# Side-chain swaps at a nanobody interface

## The starting design

The starting design is a 118-residue nanobody (VHH) set against a sensory transduction regulator from Pseudonocardiaceae. Every structure and outcome here comes from computation, not measurement.

Target: MNTEAADTAELLSRAREALETYLEVHVDDDGALTFSHNGVPCVIQSTQLAEGLTVLSLTCVVGWDLPDDPAFAAKAAERAGQGLFGTLGVQHAERGLDLTLRYAFPAQGLEISALGTLLMLVVSTASQLRAELT

Starting nanobody: QVQLVESGGGLVQPGGSLRLSCAASGFTFSELDMNWYRQVPGQGLEWVTSIFPQGLTLYADSVKGRFTVSRDNPKSTVSLQMNSLKPEDTGVYYCMALVQSPPLSIHWGQGTQVTVSS

Predicted complex (target, then binder):
Amino acid sequence: MNTEAADTAELLSRAREALETYLEVHVDDDGALTFSHNGVPCVIQSTQLAEGLTVLSLTCVVGWDLPDDPAFAAKAAERAGQGLFGTLGVQHAERGLDLTLRYAFPAQGLEISALGTLLMLVVSTASQLRAELT
Amino acid sequence: QVQLVESGGGLVQPGGSLRLSCAASGFTFSELDMNWYRQVPGQGLEWVTSIFPQGLTLYADSVKGRFTVSRDNPKSTVSLQMNSLKPEDTGVYYCMALVQSPPLSIHWGQGTQVTVSS
Repeated sequence: MNTEAADTAELLSRAREALETYLEVHVDDDGALTFSHNGVPCVIQSTQLAEGLTVLSLTCVVGWDLPDDPAFAAKAAERAGQGLFGTLGVQHAERGLDLTLRYAFPAQGLEISALGTLLMLVVSTASQLRAELT
Repeated sequence: QVQLVESGGGLVQPGGSLRLSCAASGFTFSELDMNWYRQVPGQGLEWVTSIFPQGLTLYADSVKGRFTVSRDNPKSTVSLQMNSLKPEDTGVYYCMALVQSPPLSIHWGQGTQVTVSS
């Protein structure tokens, strides 16, 4: 019996239910959830860290093809230091800088309303960061 | 090393109150997601409440209005005030810290027993 696969599938199903109150969610072939909010593409994946402890990982692409400019990188770093729901990352890509917000949390046992609140807080943070930094 | 230590459990009558405390060390505490879970005999772990660095608090429906979570960042402690206790609240209460830094990690205390009974 593969309890990990059942736990991750159950958690993703609950996350989908929680998010569909707010936005349209798609399910990829591997079970990951994808959606977009205010122009920010987002992905939710699930991973078991320990027996009975399954986490959701949310990645929001805040911006892409951004100027490779030290002033911008400094601004992004300063904003990250002010405390966010999530970890703001800056990555070099072919056409400039990509900006991502990542957050992971143990979602097993959270009620649908609590799960929705937390997910939407992160998604809204990502949308605000996009407005602020791009 | 990272440590979480719970205290404040005990035996209390229905309708009574207890205050649990969780002391953290070996972390940058002000940036942690802090959580309380409980284990009821014969059942798995049940999420009770969470408190986040930005001040957001979340509660399970079964404890809303009766339990209040708080944190004291200078003292690296999180507290759980439990009022109007019911027999259904009996269990071992665990403090849990989630560290977002790669790699993601979850840290548990050893638990404190709460027994609500006449």

Numbering is sequential along each chain. The binder's CDR2 rests on target loop residue Phe85 and helix residues Ala114 and Leu118. CDR3 covers target strand residues Leu49, Leu53 and Tyr103 to Pro106, while framework Trp47 and Asp61 meet the target loop from Gly109 to Glu111.

Each mutant is made from, and compared with, the best design so far, called the reference. Swaps are always in the binder.

## p.Gln100Lys/p.Leu104Asp

In CDR3, Gln100 lies against target Tyr103 and hydrogen-bonds to the backbone of target Ala104, which binder Leu104 also touches. The mutant ranks far lower. It cannot be placed reliably; two new charges may be costly beside this largely nonpolar strand.

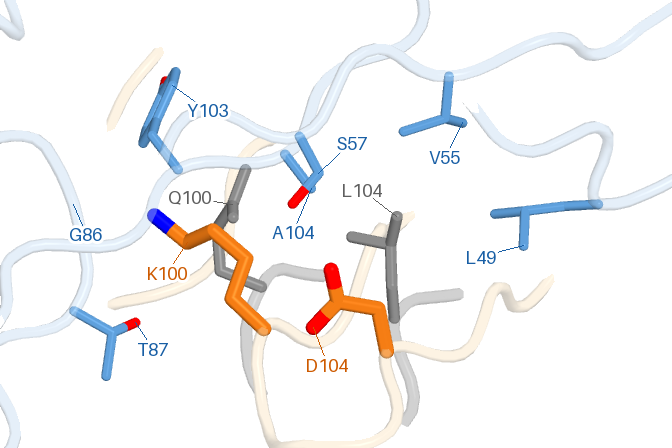
The p.Gln100Lys/p.Leu104Asp swaps near target Tyr103 and Ala104, with old side chains gray, new ones orange and target residues blue. These views use one predicted model apiece and draw its polar contacts as dashes; some don't hold up in repeat predictions, and the text doesn't count them.

## p.Phe52Met/p.Ile106Leu

Phe52 in CDR2 touches target Phe85 and Leu118; Ile106 in CDR3 touches target Leu49 and Leu53. By the model, this mutant is less likely to bind. No dependable pose emerges, suggesting that hydrophobicity without suitable shape is insufficient.

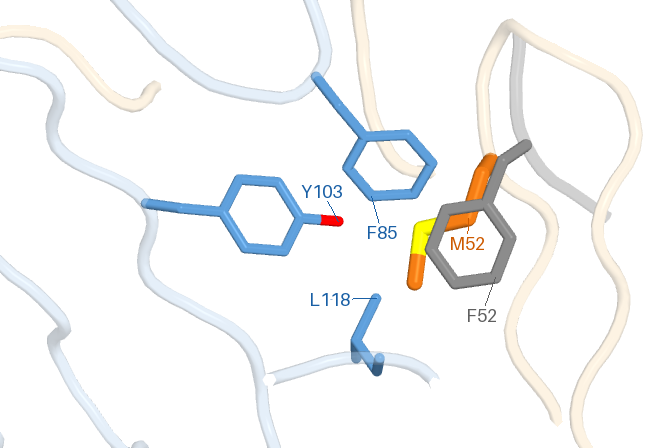
The p.Phe52Met swap near target Phe85, Tyr103 and Leu118.

## p.Asp33Ser/p.Leu58Phe

Asp33 in CDR1 hydrogen-bonds to target Tyr103, and Leu58 in CDR2 meets target Ala114. The pair is computed to be strongly favorable and enters the reference.

Ser33 only grazes target Tyr103 and Pro106, but Phe58 spans target Leu110, Ala114 and Leu118. Binder Pro53, Met96 and Leu98 also gain contacts. The ring probably fills space between loop and helix, while serine may spare the cost of burying a charge; either could drive the gain.

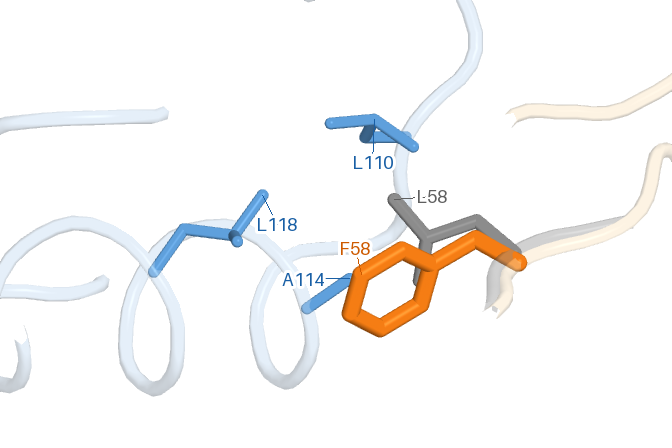
The p.Leu58Phe swap near target Leu110, Ala114 and Leu118, with the old binder overlaid on the new pose.

## p.Phe52Tyr/p.Ile106Val

Phe52 now contacts target Tyr103, Phe105 and Leu118; Ile106 still meets target Leu49 and Leu53. This mutant ranks higher, and both swaps carry forward.

Tyr52 touches target Phe85, Tyr103 and Leu118, Val106 keeps both leucines, and binder Pro53 leaves target Phe85. These contacts do not clearly explain the gain.

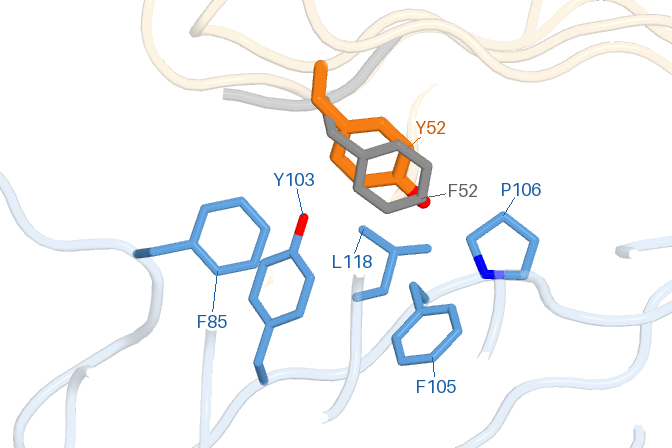
The p.Phe52Tyr swap among target Phe85, Tyr103, Phe105 and Leu118.

## p.Leu98Val/p.Leu104Phe

Both CDR3 leucines touch target Ala104, and Leu98 also reaches target Phe105. The model makes binding much less likely and gives no reliable placement. Valine may be too short, or phenylalanine too bulky, for this strand.

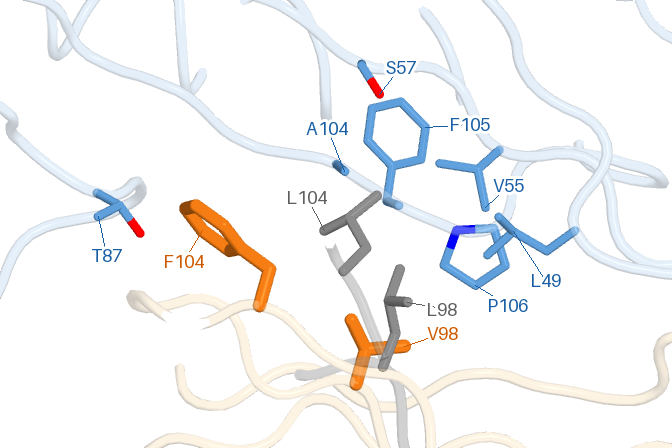
The p.Leu98Val/p.Leu104Phe mutant overlaid on the earlier pose, near target Ala104 and Phe105.

## p.Tyr52Met/p.Phe58Val/p.Gln100Phe

Tyr52 and Phe58 both lean on target Leu118, while Gln100 bonds to the backbone of target Ala104. The combination is computed to be strongly unfavorable. Its pose is uncertain, but losing two rings and a hydrogen-bonding amide plausibly removes several supports at once.

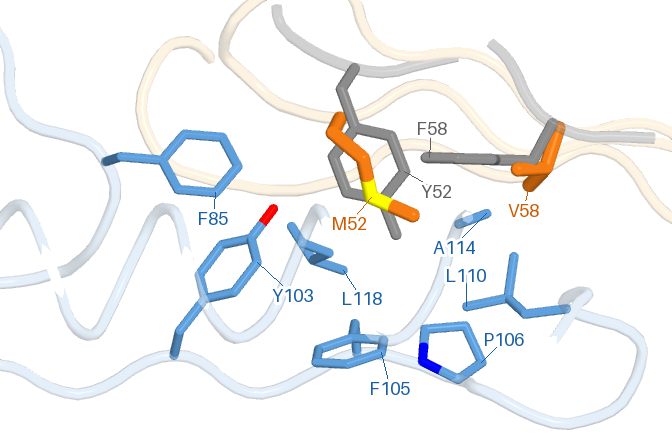
The p.Tyr52Met/p.Phe58Val swaps near target Phe85, Tyr103, Leu110 and Leu118.

## p.Tyr52Phe/p.Gln54Asn

Tyr52 and Gln54, both in CDR2, share target Phe85. The mutant ranks lower. Both replacements keep that contact, and Phe52 adds target Phe105, so the contacts leave the decline unexplained.

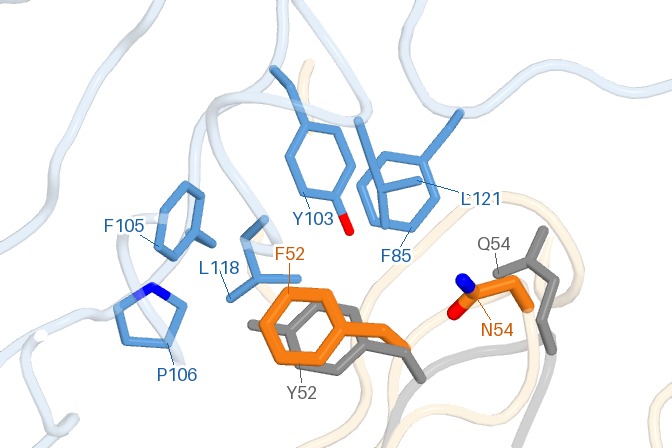
The p.Tyr52Phe/p.Gln54Asn swaps near target Phe85, Tyr103 and Phe105.

## p.Tyr52Phe/p.Phe58Pro

Tyr52 sits against target Phe85, Tyr103 and Leu118, and Phe58 against target Leu110, Ala114 and Leu118. Together the swaps are computed to be unfavorable.

Phe52 trades target Phe85 for Phe105 and Leu110. Pro58 meets only target Gly109 and Leu110, and binder Lys64 loses its salt bridge to target Glu111. Proline probably reaches the helix poorly and may distort the binder's backbone.

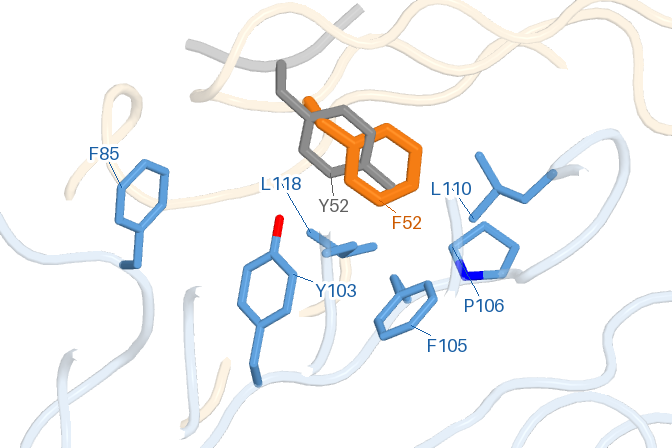
The p.Tyr52Phe swap near target Phe85, Phe105 and Leu110.

## p.Tyr52Phe/p.Gln100Phe

Tyr52 and Gln100 both touch target Tyr103, with Gln100 also bonding to target Ala104. This pair ranks far below the reference.

Phe52 keeps tyrosine's partners, but Phe100 touches only target Arg102, and binder Leu98 loses target Ala104. A phenyl ring cannot replace the amide's hydrogen bond, which may explain the steeper fall than in the two preceding mutants.

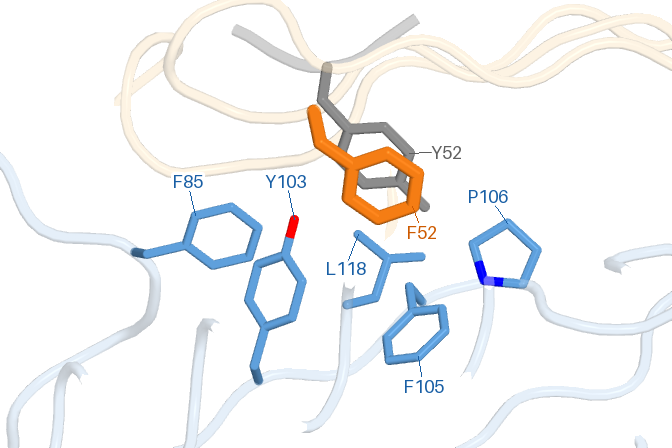
The p.Tyr52Phe swap near target Tyr103, Phe105 and Leu118.

## p.Pro53Ile/p.Gln54Phe/p.Val99Leu

Gln54 touches target Phe85; Pro53 in CDR2 and Val99 in CDR3 have no steady partner. The mutant is more likely to bind, by the model, and becomes the reference.

Ile53 and Phe54 both lie against target Phe85, binder Phe58 adds target Thr117, and Leu99 makes no lasting contact. Nonpolar cover for the target's loop ring is a plausible benefit, though no swap is isolated.

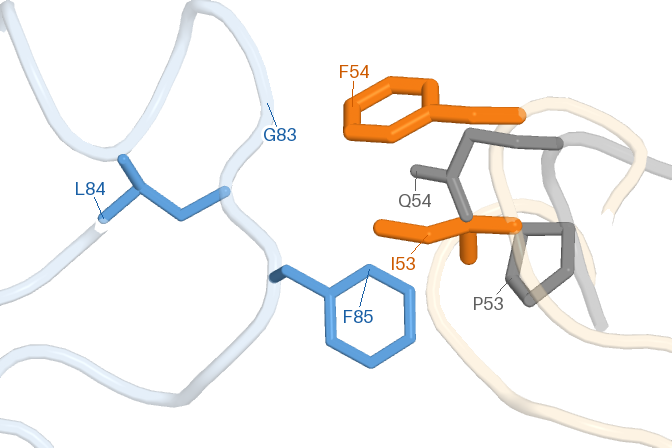
The p.Pro53Ile/p.Gln54Phe swaps beside target Gly83, Leu84 and Phe85.

## p.Tyr52Phe/p.Phe54Gln/p.Phe58Leu

These three CDR2 rings cover a target patch that includes Phe85, Tyr103, Phe105 and the helix. Replacing them this way is computed to be strongly unfavorable.

Gln54 retains target Phe85, but Phe52 keeps only target Leu118, and Leu58 loses target Thr117 and Leu118. Sparser packing is the likely cost.

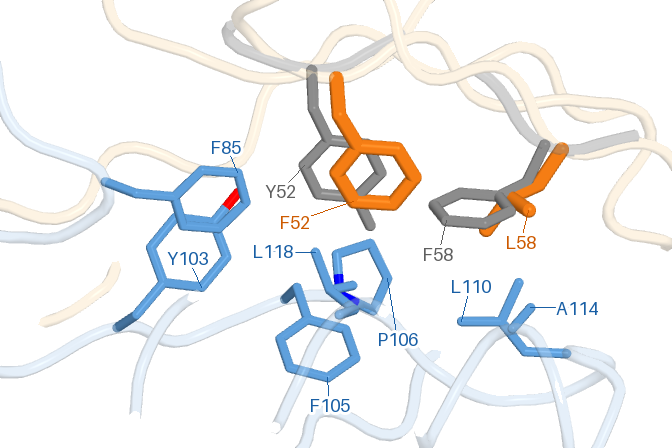
The p.Tyr52Phe/p.Phe58Leu swaps near target Tyr103, Ala114 and Leu118.

## p.Phe58Trp/p.Val106Ile

Phe58 bridges target Leu110 and the helix; Val106 meets target Leu49 and Leu53. The resulting design ranks much lower.

Ile106 keeps both leucines, but the pose shifts. Trp58 lies along target Gly109 to Glu111, hydrogen-bonding to the Gly109 backbone. Binder Trp47 loses that loop, and binder Tyr52 loses target Phe85. Tryptophan may be too large for phenylalanine's place, and new hydrogen bonds apparently do not compensate.

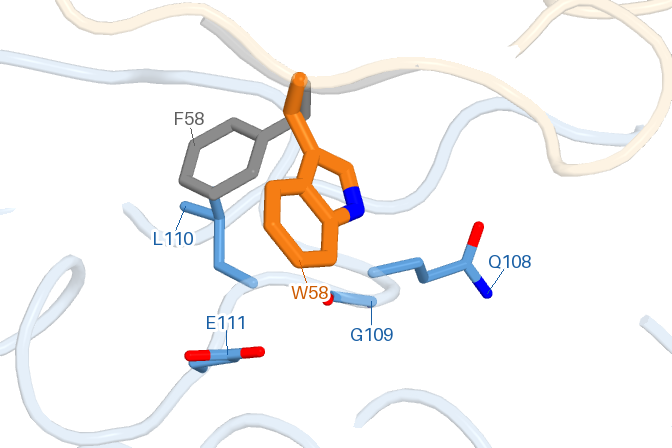
The p.Phe58Trp swap beside target Gln108 to Glu111, with the old binder overlaid on the new pose.

## p.Tyr52Ile/p.Leu56Trp

Tyr52 contacts target Phe85, Tyr103, Phe105 and Leu118; Leu56 in CDR2 contacts target Phe85 and Thr117. Binding becomes far less likely, by the model.

Ile52 keeps only target Tyr103 and Leu118, while Trp56 lies on target Thr117, Leu118 and Leu121. Neither touches target Phe85, and the added helix contact seems a poor exchange.

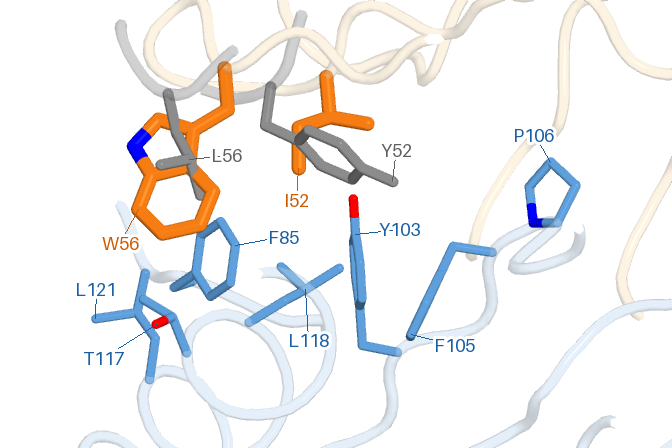
The p.Tyr52Ile/p.Leu56Trp swaps near target Phe85, Thr117, Leu118 and Leu121.

## p.Tyr52Val/p.Ile53Leu/p.Leu98Val

Tyr52 and Ile53 share target Phe85, and Leu98 rests on target Ala104 and Phe105. The mutant ranks far lower, without a trustworthy pose. Two short valines may leave gaps around target Phe105.

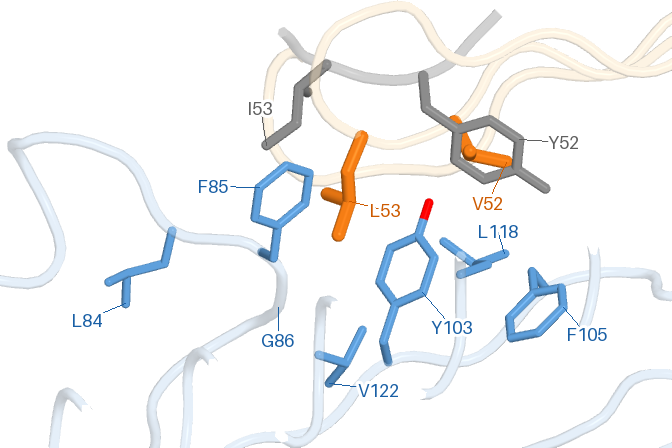
The p.Tyr52Val/p.Ile53Leu swaps near target Phe85, Tyr103 and Phe105.

## p.Glu31Ser/p.Ser101Gly

Neither Glu31 in CDR1 nor Ser101 in CDR3 steadily touches the target. The ranking is essentially unchanged, and the reference stays. The replacements also lack steady partners, which probably explains the tolerance.

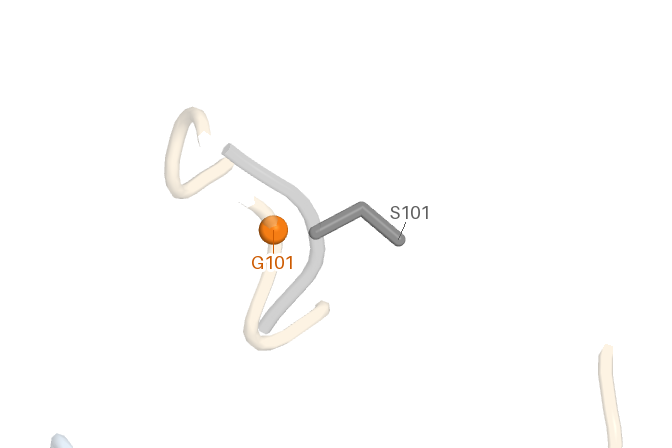
The p.Ser101Gly swap, with no target residue near enough to draw.

## p.Tyr52Leu/p.Leu98Ile

Tyr52 and Leu98 converge on target Phe105 from different binder loops. These swaps are computed to be strongly unfavorable.

Leu52 keeps only target Tyr103 and Leu118, and Ile98 only target Ala104. Binder Leu56 and Phe58 also lose target Thr117. The replacements are hydrophobic, but their shapes apparently leave target Phe105 poorly covered.

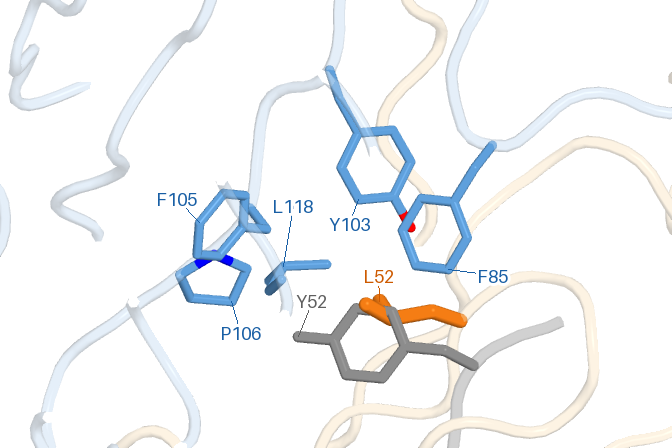
The p.Tyr52Leu swap near target Phe85, Tyr103, Phe105 and Leu118.

## The final design

The best design carries p.Asp33Ser/p.Phe52Tyr/p.Pro53Ile/p.Gln54Phe/p.Leu58Phe/p.Val99Leu/p.Ile106Val. It ranks far above the start, with a confidently predicted interface.

Final nanobody: QVQLVESGGGLVQPGGSLRLSCAASGFTFSELSMNWYRQVPGQGLEWVTSIYIFGLTFYADSVKGRFTVSRDNPKSTVSLQMNSLKPEDTGVYYCMALLQSPPLSVHWGQGTQVTVSS

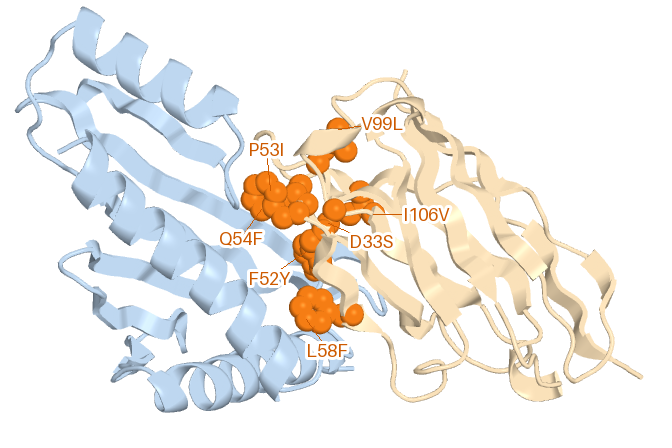
The final complex, with the target pale blue, the binder pale orange and side chains that differ from the start as orange spheres.

## What this target wants

The predictions favor a nonpolar, aromatic CDR2: tyrosine at 52 among target Phe85, Tyr103, Phe105 and Leu118; phenylalanine at 58 between target Leu110 and the helix; and Ile53, Phe54 and Leu56 around target Phe85.

In CDR3, they favor leucines at 98 and 104 along the target strand, glutamine at 100 for its hydrogen bond to the target backbone, and a compact hydrophobe at 106. Framework Trp47 covers target Gly109 and Leu110, and binder Lys64 pairs with target Glu111, though neither position is varied.

The model disfavors mutants with a nonaromatic residue at 52, a smaller or larger one than phenylalanine at 58, a beta-branched one at 98, or charges or rings at 100 and 104. Because the swaps come in groups, each positional preference remains an inference.